# Side-chain swaps in a nanobody against a cupin barrel protein

How can a nanobody fit a surface where greasy side chains lie among charged ones? Covering the greasy ones is generally favorable, but taking water away from a charge is costly unless a partner replaces it. This site, on a cupin 2 conserved barrel domain protein from Acidobacteriota, posed that problem across helices, strands and loops. All structures and effects described here were predicted by a model, and real binding may differ.

Target sequence: MTKFFARLALVASVSAGSLAAQTALPPVTNDTVDRRTSAEIEKQAAELLKIAKEKPDGMGGVTLERYPGHLTMLTVRTKSGGGEMHKHFNDFFIVISGEANVLTGGTIPDAKEGANGEVRGSSVVGGVDHLIRKGDVLHISPGINHQTTVKPGTVFTYYVIKVEEPKS

Starting nanobody: QLQLVESGGGLVQAGGSMRLSCAASRNIVFNAVGWHRQAPGKQRELVAKISYRRTYYADSVKGRFTISRDNTKNTVYLQMNSLKVEDTAVYYCAARLNFFEPPYWGQGTQVTVSS

Structure prediction before any mutation:
């Protein structure tokens, strides 16, 4: 107990879910207009690229804002992602720069479900391939497996809007 | 990996002011950062939040507390004015990098307001 104020012990003794799940920051609740200029997005993407280069998975991502029923994200990839499926969210990918191949459908052989209906695995097998590049918009409905692949040595930057589906 | 360290707490007389700091181990300029507090016997509550260009304040602190950010120091501040005894609590900062991951929390700093 020592000197360090339990910083490590708090982290270590909170196994996973209790602290995180109960104290998430709430969405914004007022009626306002949020304008993000292309110059601001470029600055954010440059910072996310630094993060992507530091991480083993090659991804720098940030939630830009959380609204009632949806949230916005900006993502930079220097490496391909794994298999993903969102039970409760639509994904809209809006390509800012670069290009990627998004495989949709198929199966995620090693799928594991985490919190909030989020399913992840190493890859998607089968499915339909979509090349997307600057200016393209791809919509992926809830429940559809997908994997974003990026050519080695290139950088893919995209805006994501996640729109919540009501639970049935 | 993000670490957050709060500082600036202590004992202060009612009516006084105090500034808390939350120093981050890396750039958090674009992340949502919140100050929460937990009084003895109570649940932790959000007090103020700053995201990109927007701020939020709990009704109990509006007009008295101001959240701000210094991007050159990777630090978020909570300026607390006109302090009241009911502001006594441990104050924690939290930052969320990704909606689907848990937020990162600091260790907390005690604020005690005496009458």
């Amino acid at each position: 107990m020592t000197k360090f104020f339990a910083r490590l012990a708090l982290v270590a003794s909170v196994s996973a879910g209790s602290l995180a799940a109960q104290t998430a920051l709430p969405p914004v609740t007022n009626d306002t207009v949020d304008r993000r200029t292309s110059a601001e997005i470029e600055k954010q993407a440059a910072e996310l690229l630094k993060i992507a280069k530091e991480k083993p998975d090659g991804m720098g991502g940030v939630t830009l804002e959380r609204y009632p029923g949806h949230l916005t994200m900006l993502t930079v990839r220097t490496k391909s992602g794994g298999g993903e499926m969102h039970k409760h969210f639509n994904d809209f990918f809006i390509v800012i720069s670069g290009e990627a191949n998004v495989l949709t459908g198929g199966t995620i052989p090693d799928a594991k479900e985490g919190a909030n209906g989020e399913v992840r695995g190493s890859s998607v097998v089968g499915g339909v391939d979509h090349l997307i590049r600057k200016g393209d918009v791809l919509h992926i409905s809830p429940g559809i497996n997908h994997q974003t692949t990026v050519k080695p040595g290139t950088v893919f930057t995209y805006y994501v809007i996640k729109v919540e589906e009501p639970k049935s | 990996q993000l670490q957050l360290v709060e500082s600036g707490g202590g004992l202060v007389q009612a009516g006084g002011s105090m500034r808390l700091s939350c120093a981050a181990s890396r750039n958090i300029v674009f992340n949502a950062v919140g100050w929460h507090r937990q009084a003895p016997g109570k649940q932790r509550e959000l007090v103020a939040k700053i995201s990109y260009r927007r701020t939020y304040y709990a009704d109990s602190v509006k007009g008295r507390f101001t959240i701000s950010r210094d991007n050159t120091k990777n630090t978020v501040y909570l300026q607390m004015n006109s302090l009241k005894v009911e502001d006594t609590a441990v104050y924690y900062c939290a930052a969320r990098l990704n909606f689907f991951e848990p937020p990162y929390w600091g260790q907390g700093t005690q604020v005690t307001v005496s009458s």

Every swap was made in the nanobody, and each variant was compared with its parent, the best design up to that point. Numbering runs sequentially along each chain rather than by an antibody scheme.

1. P102W placed a large ring at a CDR3 position where proline had no lasting target contact. Computed binding went down, and the variant could not be placed reliably. No lost contact explained this, though the added bulk or freer backbone may have disturbed the loop.

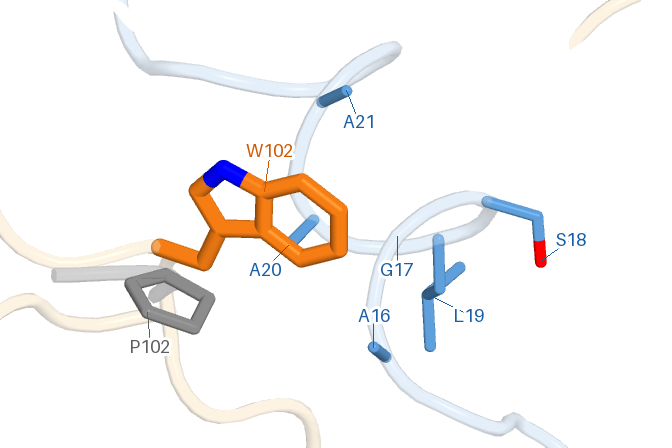
P102W overlaid on the parent's pose near target L19 and A20, with the old side chain gray, the new one orange and target residues blue. Dashes in these pictures mark polar contacts in a single prediction; the discussion ignores those that don't recur across predictions.

2. Y52P removed a CDR2 tyrosine that lay against target R36 and E40 and hydrogen-bonded to the latter. The predicted effect was negative, with no clear binding arrangement. Proline offers no polar side chain and restricts the backbone, either of which could have mattered.

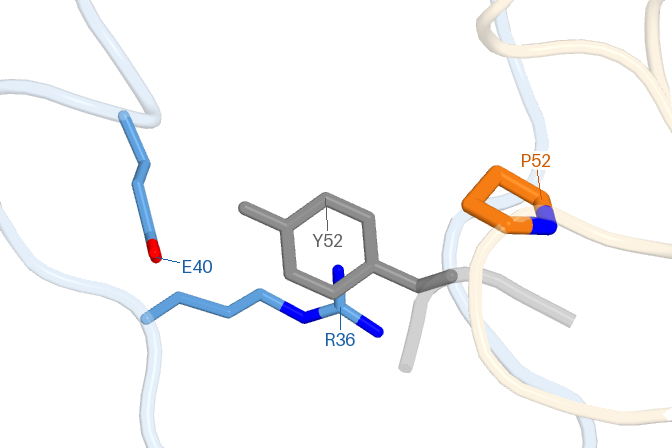
Y52P beside target R36 and E40.

3. F100R put a positive charge in CDR3 where phenylalanine had rested against target F89, E118 and K162. The swap was predicted to be deleterious. Its contacts were uncertain, but arginine may have packed less well than the ring or been repelled by the target lysine.

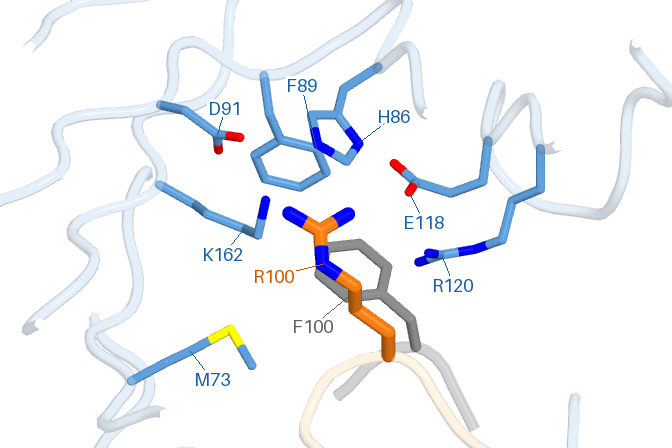
F100R overlaid on the parent's pose near target F89, E118 and K162.

4. F30N exchanged a CDR1 ring that touched target Q44 for a small amide. Computed binding fell, and no dependable pose emerged. This part of the target helix probably preferred a nonpolar partner.

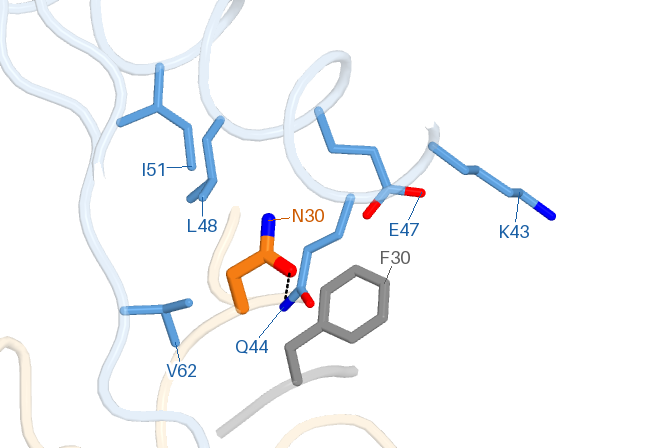
F30N near target Q44, E47 and L48.

5. R54G removed a CDR2 side chain that touched target V28, hydrogen-bonded to target T32 and formed a salt bridge with target D34. The predicted effect was negative, and the placement became uncertain. Both the lost interactions and glycine's flexibility could have contributed.

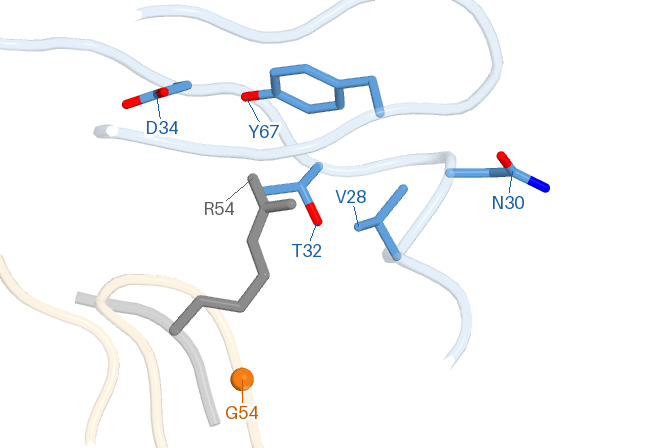
R54G near target V28, T32 and D34.

6. R53N replaced the neighboring arginine, which had a salt bridge to target E40. Computed binding dropped. The complex was poorly defined, but a short, neutral amide presumably could not replace that charge pairing.

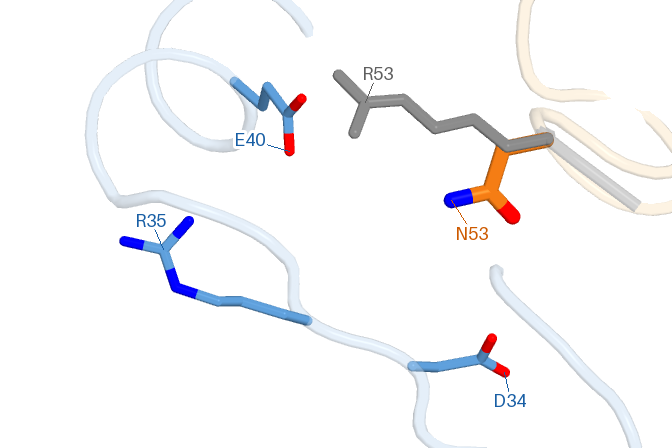
R53N overlaid on the parent's pose near target D34, R35 and E40.

7. R54K and P102A came together. The arginine had engaged target V28, T32 and D34, while the proline had no regular partner. The pair was predicted to be deleterious and gave no trustworthy pose. Lysine keeps the charge without arginine's spread of hydrogen-bond donors, but neither swap could be blamed separately.

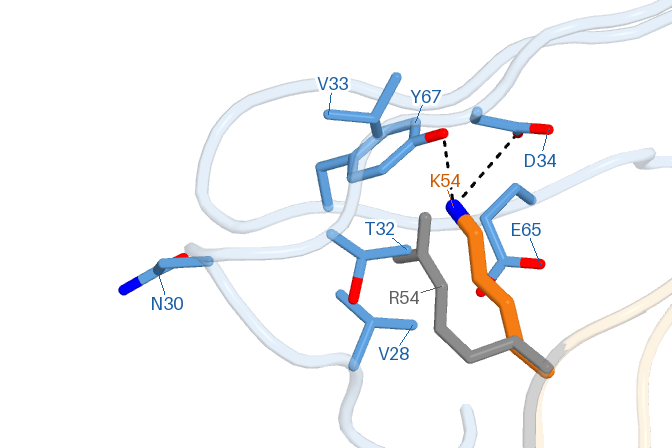
R54K near target V28, T32 and D34.

8. R26V shortened a CDR1 side chain that leaned on target I51. Computed binding went down, leaving the new contacts unresolved. Valine suits isoleucine chemically, so nonpolar character alone was apparently not enough.

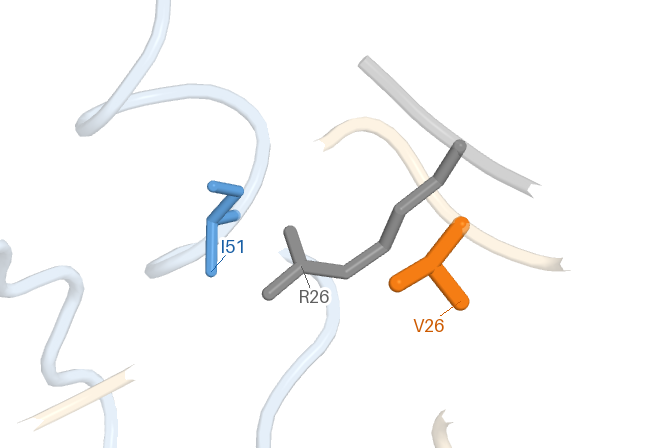
R26V beside target I51.

9. R26K changed the same contact with target I51 while keeping the positive charge. Here too the predicted effect was negative and the pose uncertain. Together, the two swaps suggested that arginine's reach or its flat guanidinium tip mattered.

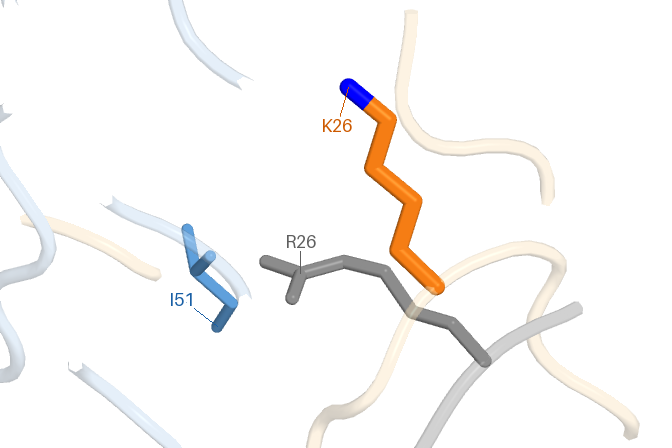
R26K beside target I51.

10. P102T put a small polar residue in place of the proline that lacked a steady target contact. It was predicted to be neutral, and the starting design remained the parent. Threonine found no steady partner either, though the pose shifted, bringing nanobody A32 against target L25 and nanobody H36 against target A24. Proline itself therefore seemed dispensable.

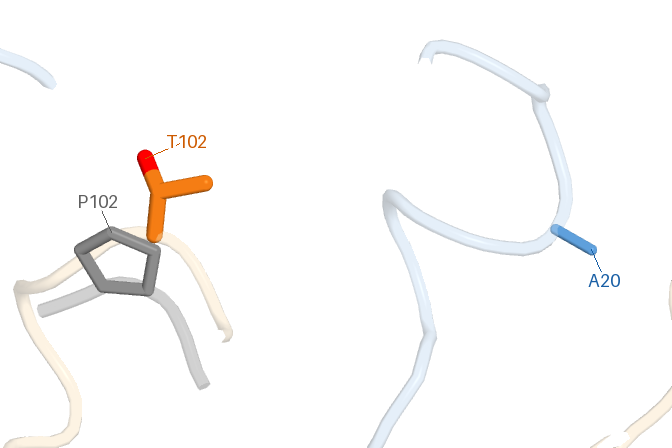
P102T near target A20.

11. F99A trimmed a CDR3 residue that lay against target T63, R66 and L71 and hydrogen-bonded to that threonine through its backbone. Computed binding declined, with no convincing pose. A methyl group probably gave up the ring's packing and offered nothing in return.

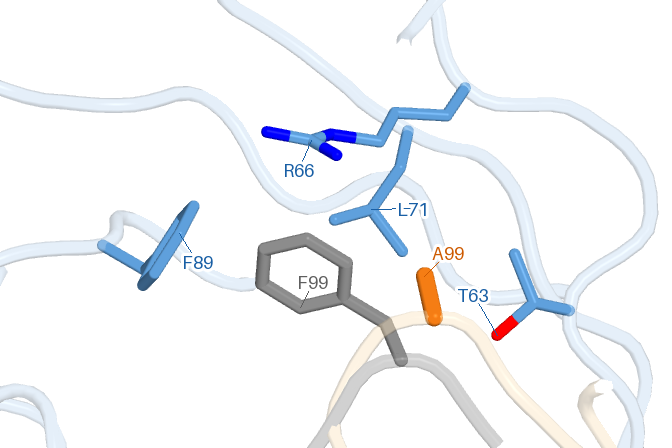
F99A overlaid on the parent's pose near target T63, R66 and L71.

12. F100E introduced a negative charge where the ring had met target F89, E118 and K162. The swap was predicted to be deleterious, and its contacts could not be assigned. Since either charge fared worse here, nonpolar packing seemed more valuable than a possible salt bridge.

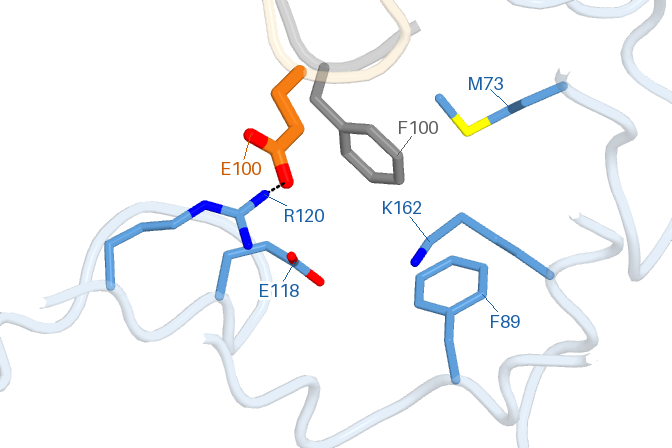
F100E near target F89, E118 and K162.

13. F30L replaced the ring touching target Q44 with a branched aliphatic side chain. Computed binding went up, and this variant became the parent. Leucine nestled against target Q44, E47 and L48, suggesting a better fit to the helix than either phenylalanine or asparagine. Elsewhere, nanobody R54 gained a salt bridge to target E65, and nanobody L97 gained packing against target I51 and G61. Hydrogen bonds from nanobody K49, S51 and Y52 were lost, apparently at an affordable cost.

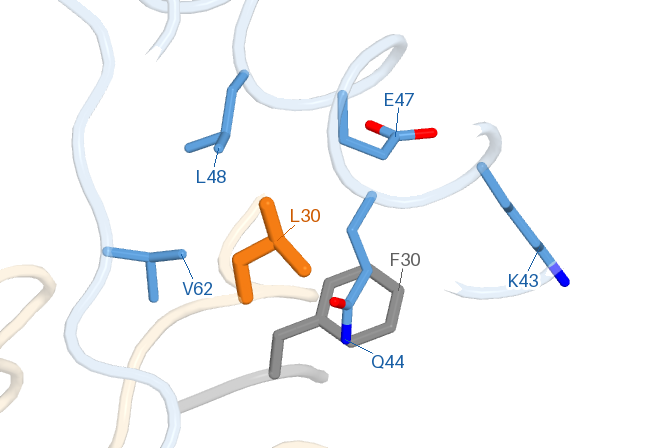
F30L near target Q44, E47 and L48.

14. L97Q and F100H made CDR3 more polar. The leucine had touched target I51, G61 and V62 and shared a backbone hydrogen bond with target T63. The phenylalanine had contacted target L71, M73, F89, E118 and K162. The predicted effect was strongly negative, with no reliable placement. Weakened hydrophobic packing was a likely cause, although each swap's share was unknown.

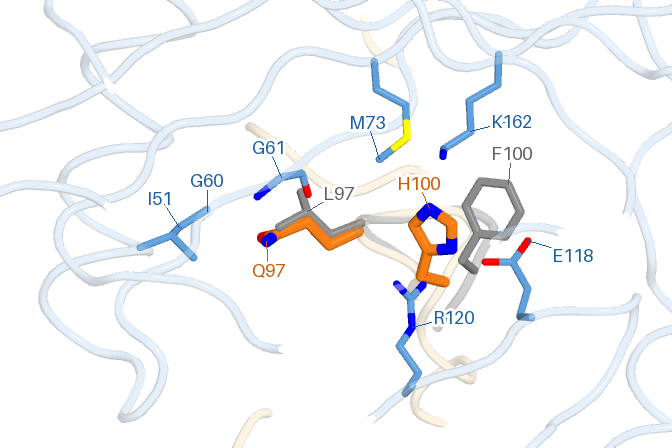
L97Q and F100H overlaid on the parent's pose near target I51, G61, M73 and K162.

15. R53D reversed a CDR2 charge, and L97S shortened the leucine lying on target I51, G61 and V62. In this parent, the arginine hydrogen-bonded to the backbone of target R35 and sat near the like charge of target R36. Computed binding fell sharply, and no clear pose remained. Aspartate may have been repelled by nearby target acids, and serine may have left a gap, but the two effects could not be separated.

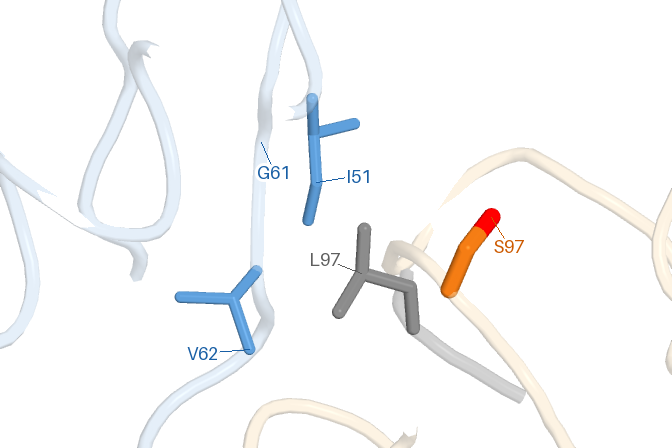
L97S overlaid on the parent's pose near target I51, G61 and V62.

16. Y52Q replaced a tyrosine that by now only grazed target R36 and Q44. The predicted effect was strongly positive, and the swap was carried forward. Glutamine hydrogen-bonded to both residues, probably because its flexible amide can donate and accept bonds where the stiff ring fitted poorly. The pose shifted as well: nanobody Y56 met target L25, and nanobody N98 settled against target T63 as nanobody F99 lost its packing there. A salt bridge from nanobody R26 to target E54 also disappeared.

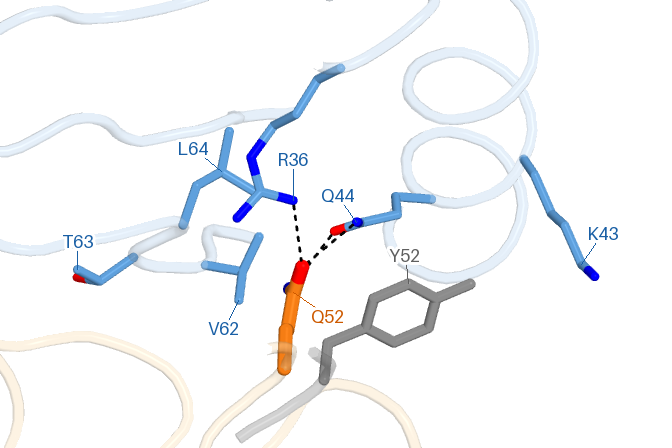
Y52Q near target R36 and Q44.

17. R96L and F99D both altered CDR3. The arginine had hydrogen-bonded to target T23, while the phenylalanine lay against target R66 and L71, with its backbone bonded to target T63. The pair was predicted to be beneficial and was kept. Leucine only brushed target T23, whereas aspartate retained the backbone bond, packed against target T63 and formed a salt bridge with target R66. Nanobody R26 regained its bridge to target E54, and nanobody F100 lost contact with target F89. The new charge pair plausibly compensated for the missing ring as alanine could not, but neither swap was tested alone.

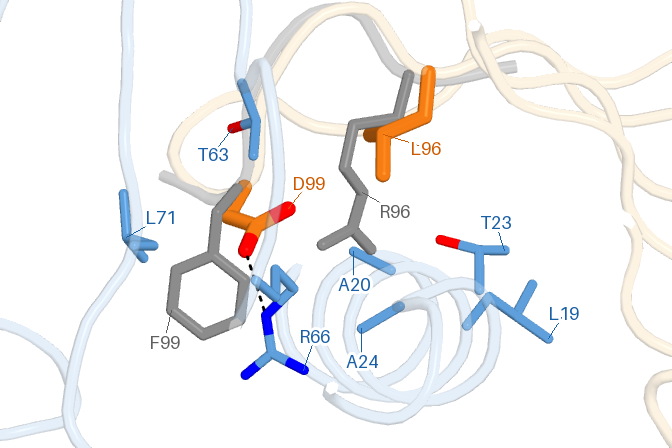
R96L and F99D near target T23, T63, R66 and L71.

18. N27D added a charge to a CDR1 residue that lightly touched target E47, and F100P removed the ring resting on target L71, M73 and K162. Computed binding went down, so the parent stayed. Aspartate sat near the like charge of target E47, and proline contacted target E118 and R120. In the shifted pose, nanobody H36 and L46 gained contacts with target A24 and P26, while nanobody R26, L30 and K49 lost theirs with target E54, E47 and T23, respectively. Repulsion, lost ring packing or both could have been responsible.

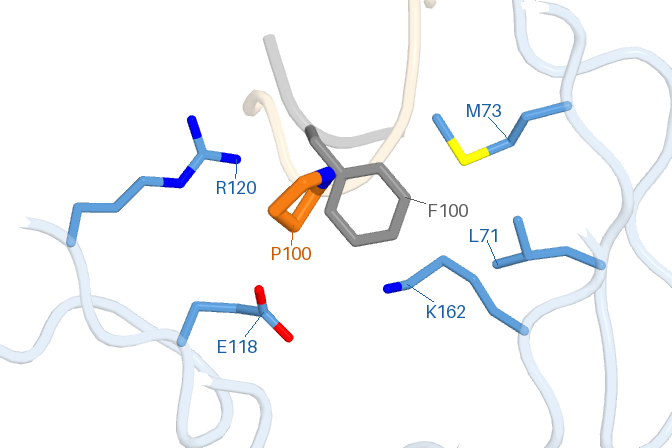
F100P near target L71, M73, E118, R120 and K162.

The best design was variant 17, which carried F30L, Y52Q, R96L and F99D. Its computed binding was far better than that of the start, and its interface was predicted with confidence.

Final nanobody: QLQLVESGGGLVQAGGSMRLSCAASRNIVLNAVGWHRQAPGKQRELVAKISQRRTYYADSVKGRFTISRDNTKNTVYLQMNSLKVEDTAVYYCAALLNDFEPPYWGQGTQVTVSS

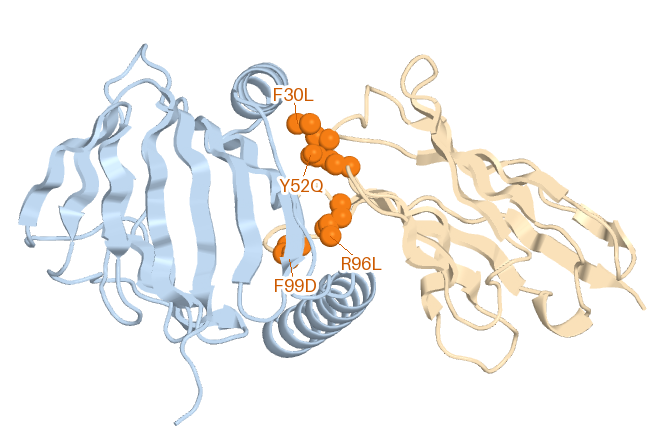
The final complex, with the target pale blue, the nanobody pale orange and the side chains that differ from the start shown as orange spheres.

The predictions favored a binder with nonpolar anchors bordered by well-matched polar groups. The anchors were leucine at nanobody position 30 against the target helix, leucine at 97 against target I51, G61 and V62, and phenylalanine at 100 against target L71, M73 and K162. Backbone hydrogen bonds from nanobody positions 97 and 99 tied CDR3 to target T63.

Around these anchors, the predictions favored glutamine at nanobody position 52, bonding to target R36 and Q44. They also favored keeping nanobody R26 for target E54, nanobody R53 for target D34 and E40, and nanobody R54 for target E65. Aspartate at 99, facing target R66, was favored in combination with leucine at 96.

The single swaps predicted to be worth avoiding in the nanobody were valine or lysine at 26, asparagine at 30 or 53, proline at 52, glycine at 54, alanine at 99, either charge at 100 and tryptophan at 102. Polar residues at 97 and acids at 27 or 53 also looked unfavorable, though only on the evidence of paired swaps.